Mutating a minibinder against a putative pre-16S rRNA nuclease

The target is the putative pre-16S rRNA nuclease of Shouchella clausii.

Target sequence: MKTIGLDVGTKTIGVAISDAFGWTAQGLPTIQRSEDDPNRDFEALAQLIKENDVQKVVIGYPKNMNGTVGESATRSETFARTLEQQCNVQTVLWDERLTTAAAQRVLIDADVSRKKRKKAVDKMAAVFILQGYLDRQSHTLT

Starting binder sequence: DEELFILIRIIFQILINMAATGEMSSSELSKLMKVLKRLAKEAGGNKKIRDLAKKYIKEAEEILKN

Here is the predicted structure of the unmutated complex.
């Protein structure tokens, strides 16, 4: 049983998947969202869910830094509801503010340029979301 | 301690994923490894976090060797 992490954007969906033990998140190819048929996005996810025996999908919840809910967070809520209905999975909305900040801090400490930091964070967003969730679950089990 | 755990996990994920893509130079990856090792020293009194950091350092070094 594996867990999927999603970073839902307007044009793309970032995807990550856990190992069987729920220890480490690994990135998967980004889904290009369909303008013609929104159901194709959910069909792609449904196939991935079935192929990997996924029962839980973690979706990034991009709150404003002050903790308020904006348009991006509301969009993620709507996506999660639709995914639950169409794919019969449990979803969890995950606050990504701490993981984003942690990623920036470690990249700054490693003297990575601002341009490269932005590219890395953007590309790894789904991995960070899922890894943050997995870390919290592991902490509570032992 | 939770913040340090998150930092150690995050930097490990950056290391293993960025090495695979070639988007960061070996110099940049080496600097990231140094940050991971420093965070492991900061974990000092928390055995669980220290042991995880040591495991991740070993795993990352294997990946960077290839």
């Amino acid at each position: 049983m594996k867990t999927i992490g999603l970073d839902v954007g307007t044009k793309t969906i970032g995807v990550a998947i856990s190992d069987a033990f729920g220890w480490t998140a690994q990135g998967l190819p980004t889904i290009q969202r369909s303008e013609d048929d929104p159901n194709r996005d959910f069909e792609a996810l449904a196939q991935l869910i079935k192929e990997n025996d996924v029962q839980k999908v973690v979706i990034g919840y991009p709150k404003n830094m002050n903790g308020t809910v904006g348009e991006s967070a509301t969009r993620s809520e709507t996506f999660a509801r639709t995914l639950e209905q169409q794919c019969n999975v449990q979803t969890v909305l995950w606050d990504e503010r701490l993981t984003t900040a942690a990623a920036q801090r470690v990249l700054i400490d490693a003297d990575v340029s601002r341009k490269k930091r932005k590219k890395a964070v953007d590309k790894m967003a789904a991995v960070f979301i899922l890894q943050g969730y997995l870390d919290r679950q592991s902490h509570t089990l032992t | 301690d939770e913040e340090l755990f998150i930092l150690i996990r995050i930097i490990f994920q950056i290391l293993i994923n960025m090495a695979a893509t070639g988007e960061m130079s070996s110099s940049e990856l080496s600097k990231l490894m140094k940050v991971l090792k420093r965070l492991a020293k900061e974990a000092g009194g928390n055995k669980k976090i220290r042991d995880l950091a040591k495991k991740y350092i070993k795993e990352a070094e294997e990946i960077l060797k290839n």

Nothing here comes from a binding experiment, and every structure and outcome is a computed prediction.

The first design makes p.Phe5Ala and p.Ile10Val in the binder's first helix. Phe5 rests against the target's Asp135, and Ile10 against its Thr99, Ala102, Ala103 and Phe128. Predicted affinity is essentially unchanged, so the starting binder remains the baseline. Ala5 has no lasting contact, while Val10 keeps all its partners but Thr99. A smaller branched side chain apparently suffices for this mostly nonpolar patch.

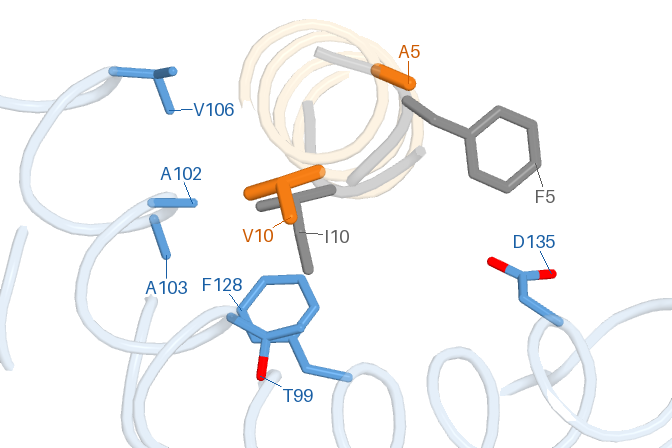
The mutations p.Ile10Val and p.Phe5Ala near the target's Ala102, Ala103, Phe128 and Asp135, with old side chains gray, new ones orange and target residues blue. Here and below, any dashes link polar atoms that lie close in one sampled model; a bond that most other predictions lack is treated as absent in the text.

Next come p.Glu2Lys and p.Val35Arg. Glu2 forms a salt bridge with the target's Arg136, and Val35, in the second helix, lies against its Asp109 and Ala110. The modelled interaction is about as strong as before, and neither mutation is kept. Lys2 only grazes the target's Leu141, and Arg35 its Asp109. The binder's Leu7 loses its contacts while its Lys31 pairs with the target's Asp111, so losses and gains may cancel.

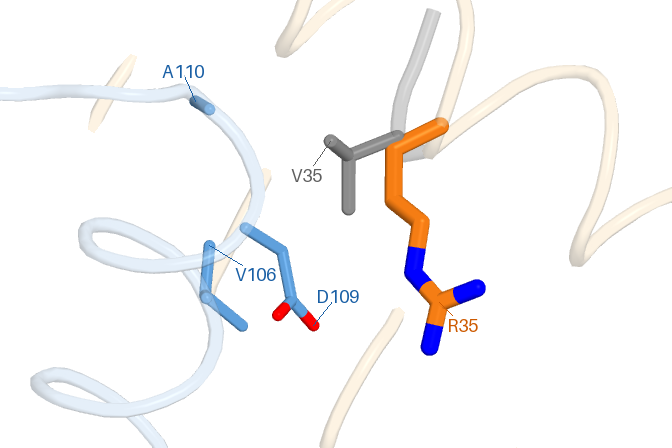
The mutation p.Val35Arg beside the target's Val106, Asp109 and Ala110.

The third design carries p.Met18Leu alone. Met18, late in the first helix, touches the target's Ala120 and Met124. This design is expected to be a stronger binder and becomes the baseline. Leu18 holds those contacts and adds the target's Lys123. Leucine is branched and less flexible than methionine, and it probably fits this surface more snugly.

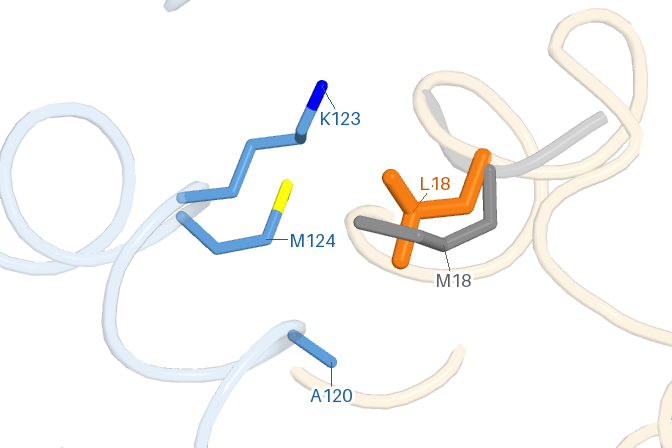
The mutation p.Met18Leu with the target's Ala120, Lys123 and Met124.

The following design combines p.Glu2Phe and p.Glu23Asp. Glu2 now only brushes the target's Leu141, while Glu23, in a loop, forms a salt bridge with its Lys123. By the model, binding is no more or less likely, and the baseline stands. Phe2 settles against Leu141 to no evident benefit. Asp23 preserves the salt bridge, which suggests that either acid can reach the lysine.

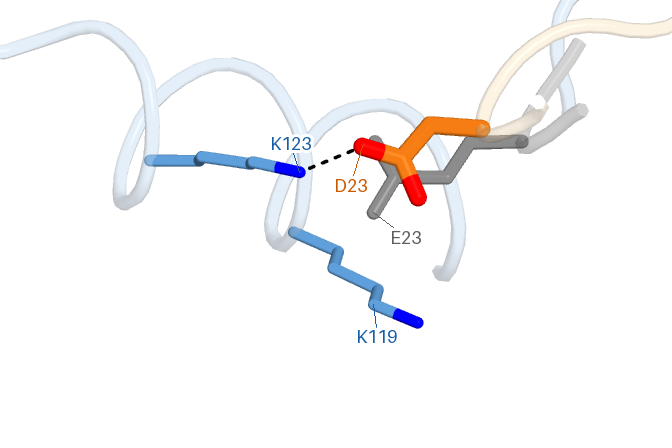
The mutation p.Glu23Asp near the target's Lys119 and Lys123.

In the fifth design the mutations are p.Asn17His and p.Ile49Leu. Asn17 touches the target's Met124, and Ile49, in the third helix, has no regular partner on the target. Predicted affinity is higher, and both are carried forward. His17 still meets Met124, and Leu49 makes no lasting contact in this model. The binder's Glu2 regains its salt bridge to the target's Arg136, but the local contacts do not explain the gain.

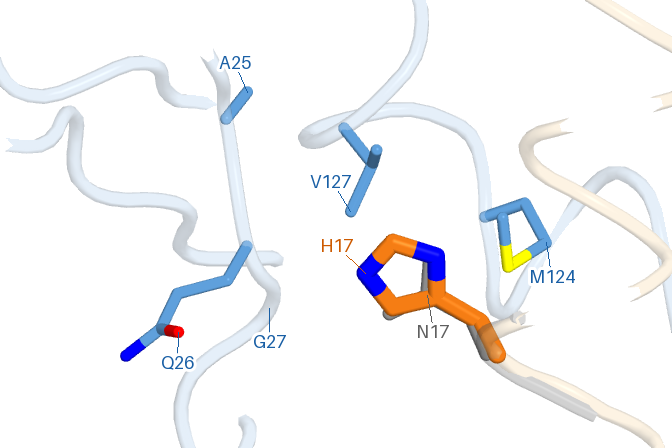
The mutation p.Asn17His among the target's Ala25, Gln26, Met124 and Val127.

The sixth design introduces p.Gln13Asp and p.Glu23Val. Gln13 hydrogen-bonds to the target's Gln131, and Glu23 still pairs with its Lys123. The modelled interaction gets stronger, making this the baseline. Asp13 retains only glancing contacts, whereas Val23 lies against the target's Lys119, Ala120 and Lys123. Lysine has a long hydrocarbon stem, and covering it may be worth more than an exposed salt bridge, though the mutations are not tested apart.

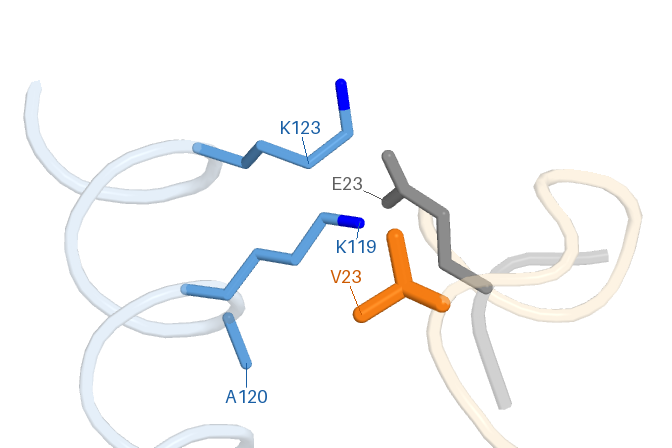
The mutation p.Glu23Val against the target's Lys119, Ala120 and Lys123.

The mutations p.Leu7Val and p.Glu28Asp each shorten a side chain. Leu7 touches the target's Ala102, Arg105 and Val106, and Glu28 lies against its Val112 and Lys116, forming a salt bridge with the latter. The design is far inferior by the score and is set aside. Val7 hardly reaches Val106, and Asp28 keeps the salt bridge but no longer lies along the lysine. Lost reach at either position could be responsible.

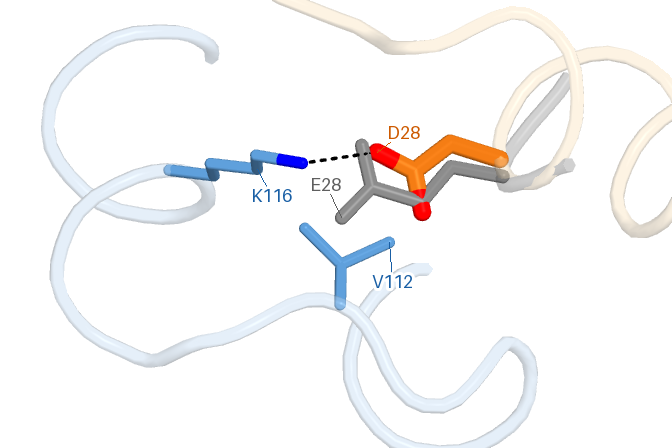
The mutation p.Glu28Asp with the target's Val112 and Lys116.

The eighth design pairs p.Glu2Arg with p.Leu49Gln. In the baseline, Glu2 bridges to the target's Arg136, and Leu49 now touches its Leu141. By the model, this design is much less likely to bind, and it is dropped. The complex cannot be placed reliably, so its contacts are unknown. Arg2 might repel Arg136, but lysine was tolerated there earlier, which casts more suspicion on the polar glutamine at position 49.

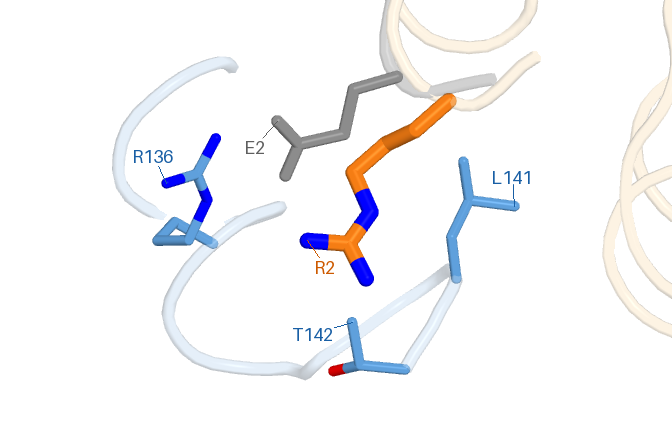
The mutation p.Glu2Arg, laid onto the baseline's pose, near the target's Arg136, Leu141 and Thr142.

The ninth design makes p.Phe5Tyr, p.Glu28Lys and p.Leu49Ala. Phe5 touches the target's Asp135, Thr140 and Leu141, Glu28 pairs with its Lys116, and Leu49 also meets Leu141. Predicted affinity is far lower, and the baseline holds. Again the model finds no dependable binding arrangement. Lys28 would face a like charge and Ala49 would give up nonpolar bulk, either of which is a plausible cause.

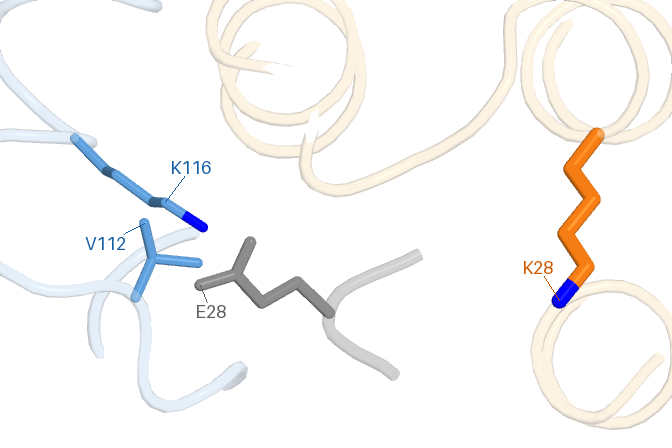
The mutation p.Glu28Lys, laid onto the baseline's pose, beside the target's Val112 and Lys116.

The tenth design carries p.Leu7Glu and p.Lys31Arg. Leu7 sits against the target's Ala102, Arg105 and Val106, while Lys31 touches its Ala110 and bridges to its Asp111. A stronger binder is expected, and both mutations join the baseline. Glu7 forms a salt bridge with Arg105 while still touching Val106. Arg31 hydrogen-bonds to the backbone of Ala110 and Asp111. Both seem well matched, glutamate offering length and a complementary charge, and arginine offering several hydrogen-bond donors.

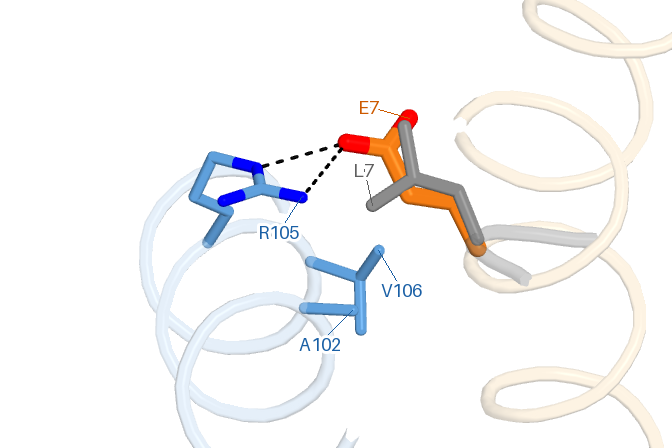
The mutation p.Leu7Glu with the target's Ala102, Arg105 and Val106.

Next, p.Phe5Tyr is combined with p.Glu28Ile. Phe5 contacts the target's Asp135, Thr140 and Leu141, and Glu28 touches its Val112 and pairs with its Lys116. The modelled interaction gets weaker, so neither is retained. Tyr5 hydrogen-bonds to Asp135 but leaves Thr140 and Leu141, and Ile28 only skims its partners. The binder's nearby Leu32, Arg31 and Met24 lose contacts too, suggesting that Glu28 helps seat the second helix.

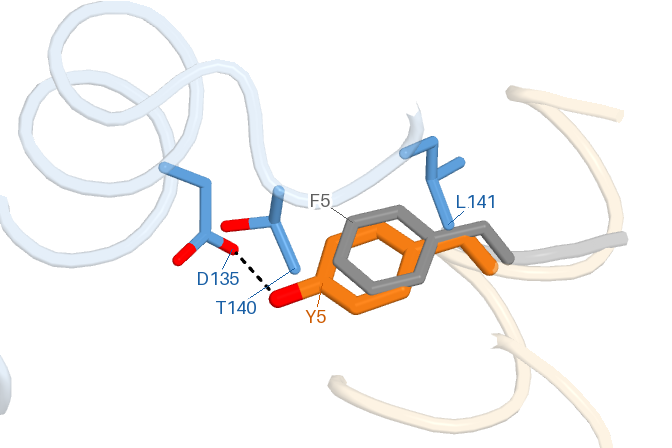
The mutation p.Phe5Tyr near the target's Asp135, Thr140 and Leu141.

The twelfth design brings together p.Ile10Val, p.Ile11Thr and p.Met24Leu. Ile10 touches the target's Thr99, Ala103 and Phe128, Ile11 its Val106, and Met24 its Val112. It is superior by the score and becomes the baseline. Val10 adds the target's Ala102, Leu24 stays on Val112, and Thr11 all but leaves Val106, which the binder's Leu32 and Val35 now reach. Smaller side chains may let the second helix approach more closely, although no single mutation can be credited.

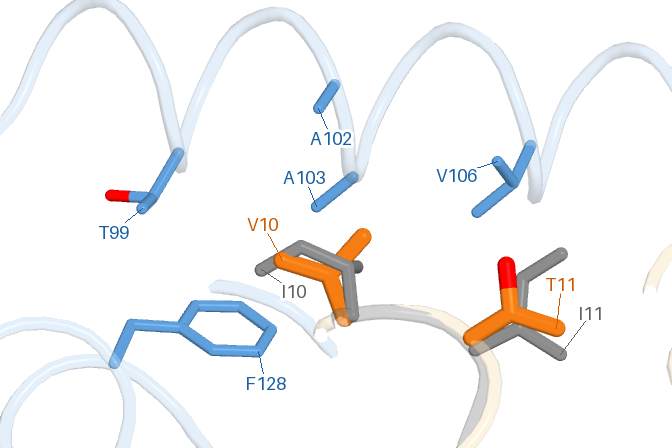
The mutations p.Ile10Val and p.Ile11Thr facing the target's Thr99, Ala102, Ala103, Val106 and Phe128.

The thirteenth design has p.Phe5Tyr and p.Leu18Met. Phe5 rests on the target's Asp135, and Leu18 on its Ala120, Lys123 and Met124. Predicted affinity is lower, leaving the baseline in place. Met18 keeps the same partners. Tyr5 hydrogen-bonds to the target's Asp135 and Thr140, but the binder's Arg9 loses its salt bridge to Asp135. Tyrosine may compete for that acid here, and the return to methionine undoes a change the model favored on its own.

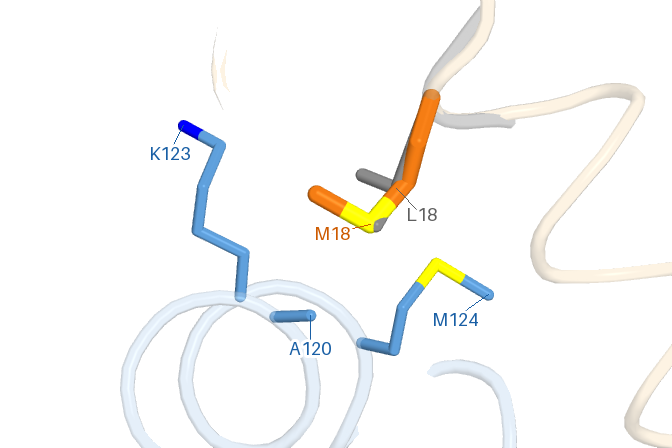
The mutation p.Leu18Met with the target's Ala120, Lys123 and Met124.

The mutations p.Glu7Tyr, p.Arg9His and p.Arg31Val follow. Glu7 bridges to the target's Arg105, Arg9 to its Asp135, and Arg31 hydrogen-bonds to the backbone of its Ala110. The design is expected to be a much weaker binder and is not kept. Tyr7 lies against the target's Ala102, Arg105 and Val106, His9 hydrogen-bonds to Asp135, and Val31 merely touches Ala110. The new contacts apparently cannot make up for the lost salt bridges and backbone bond.

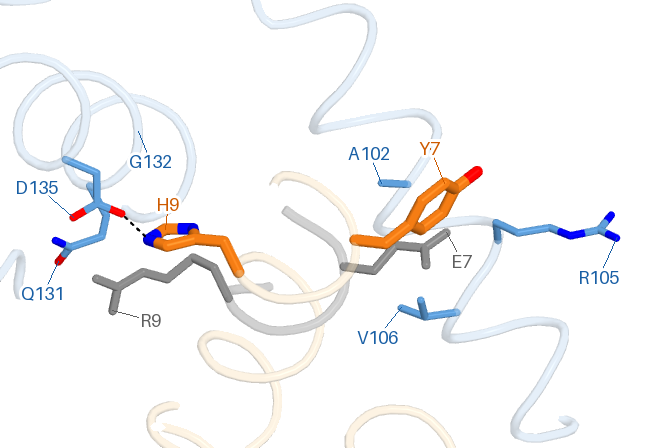
The mutations p.Glu7Tyr and p.Arg9His near the target's Arg105, Val106, Gln131 and Asp135.

The fifteenth design makes only p.Leu52Thr, at a third-helix position with no lasting target contact. The modelled interaction is much the same, and the baseline is unchanged. Thr52 also stays clear of the target, which probably explains the indifference. A new hydrogen bond from the binder's His17 to the backbone of the target's Ala25 brings no evident advantage.

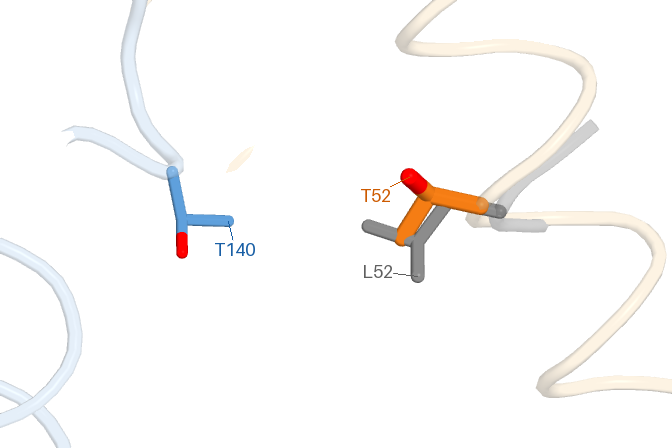
The mutation p.Leu52Thr with the target's Thr140.

The sixteenth design applies p.Arg31Ala and p.Arg38Glu to the second helix. Arg31 engages the target's Ala110 and Asp111, and Arg38 forms a salt bridge with its Asp109. Binding is far less likely, by the model, and the design is discarded. No trustworthy placement emerges. Removing one arginine and turning the other into an acid presumably leaves this helix poorly matched to the target's aspartates.

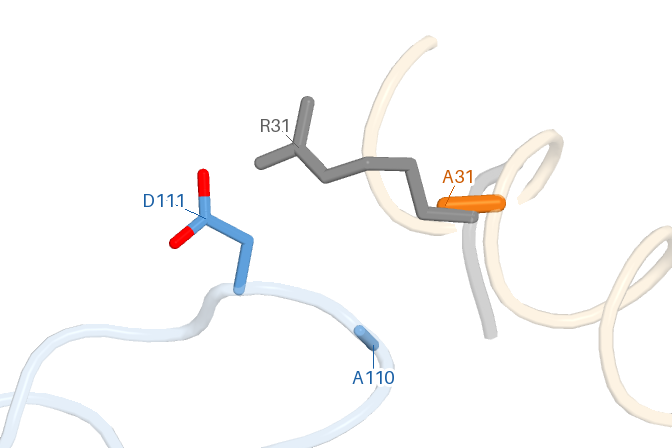
The mutation p.Arg31Ala, laid onto the baseline's pose, beside the target's Ala110 and Asp111.

The seventeenth design combines p.Phe5Ala, p.Asp13Phe and p.Arg50His. Phe5 touches the target's Asp135, Asp13 grazes its Met124, Phe128 and Gln131, and Arg50 has no regular target partner. Predicted affinity is much lower, so the baseline stays. Ala5 and His50 make no lasting contact. Phe13 presses against Gln131, while the binder's Ile6 and Val10 leave the target's Thr99. Since Ala5 was tolerated earlier, the bulky Phe13 may be displacing the first helix, although position 50 could also matter.

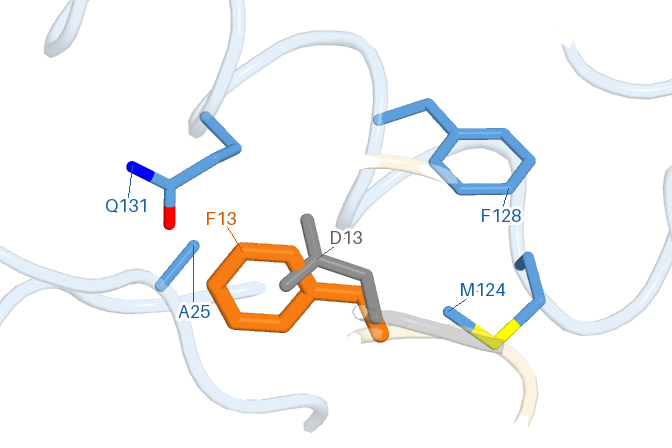
The mutation p.Asp13Phe among the target's Ala25, Met124, Phe128 and Gln131.

The eighteenth design carries p.Leu18Val, p.Leu32Phe and p.Lys48Ser. Leu18 touches the target's Ala120, Lys123 and Met124, Leu32 touches its Val106, Leu107 and Ala110, and Lys48 brushes its Thr142. The modelled interaction gets much weaker, and the mutations are dropped. Val18 reaches only Met124, Phe32 adds the target's Val112, and Ser48 loses touch with the target. The first helix also sheds contacts, so valine may be too short, phenylalanine too large, or both.

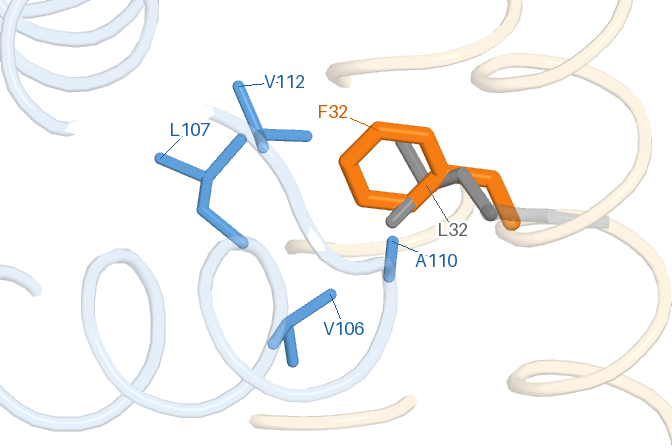
The mutation p.Leu32Phe with the target's Val106, Leu107, Ala110 and Val112.

The best design overall is the twelfth, which is far superior to the starting binder by the score and has a confidently predicted interface. It carries p.Leu7Glu, p.Ile10Val, p.Ile11Thr, p.Gln13Asp, p.Asn17His, p.Met18Leu, p.Glu23Val, p.Met24Leu, p.Lys31Arg and p.Ile49Leu.

Final binder sequence: DEELFIEIRVTFDILIHLAATGVLSSSELSRLMKVLKRLAKEAGGNKKLRDLAKKYIKEAEEILKN

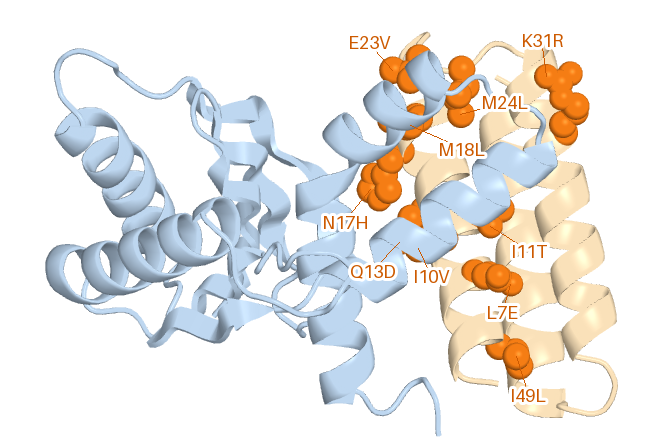
The final complex, with the target pale blue, the binder pale orange and the side chains that differ from the start as orange spheres.

The predictions favor a binder with medium-sized aliphatic side chains at the center of the interface. Its Val10 and Ile14 meet the target's Phe128, and its Leu32 and Val35 meet the target's Val106 and Ala110. Leu18, the only gain traced to a single mutation, covers the target's Ala120, Lys123 and Met124, supported by the binder's His17 and Val23, while its Leu24 covers the target's Val112.

Around this center, the model favors long side chains of complementary charge. The binder's Glu7 faces the target's Arg105, Arg9 faces Asp135, Glu28 faces Lys116, Arg38 faces Asp109, and Arg31 reaches Ala110 and Asp111. Binder positions 2, 35 and 52 appear more forgiving.

The predictions argue against replacing Glu28 or those arginines, shortening the side chain at binder position 7 or 18, placing tyrosine at 5 or phenylalanine at 13 or 32, and making 49 small or polar. These cautions all come from designs with several mutations, so each is an inference about its position.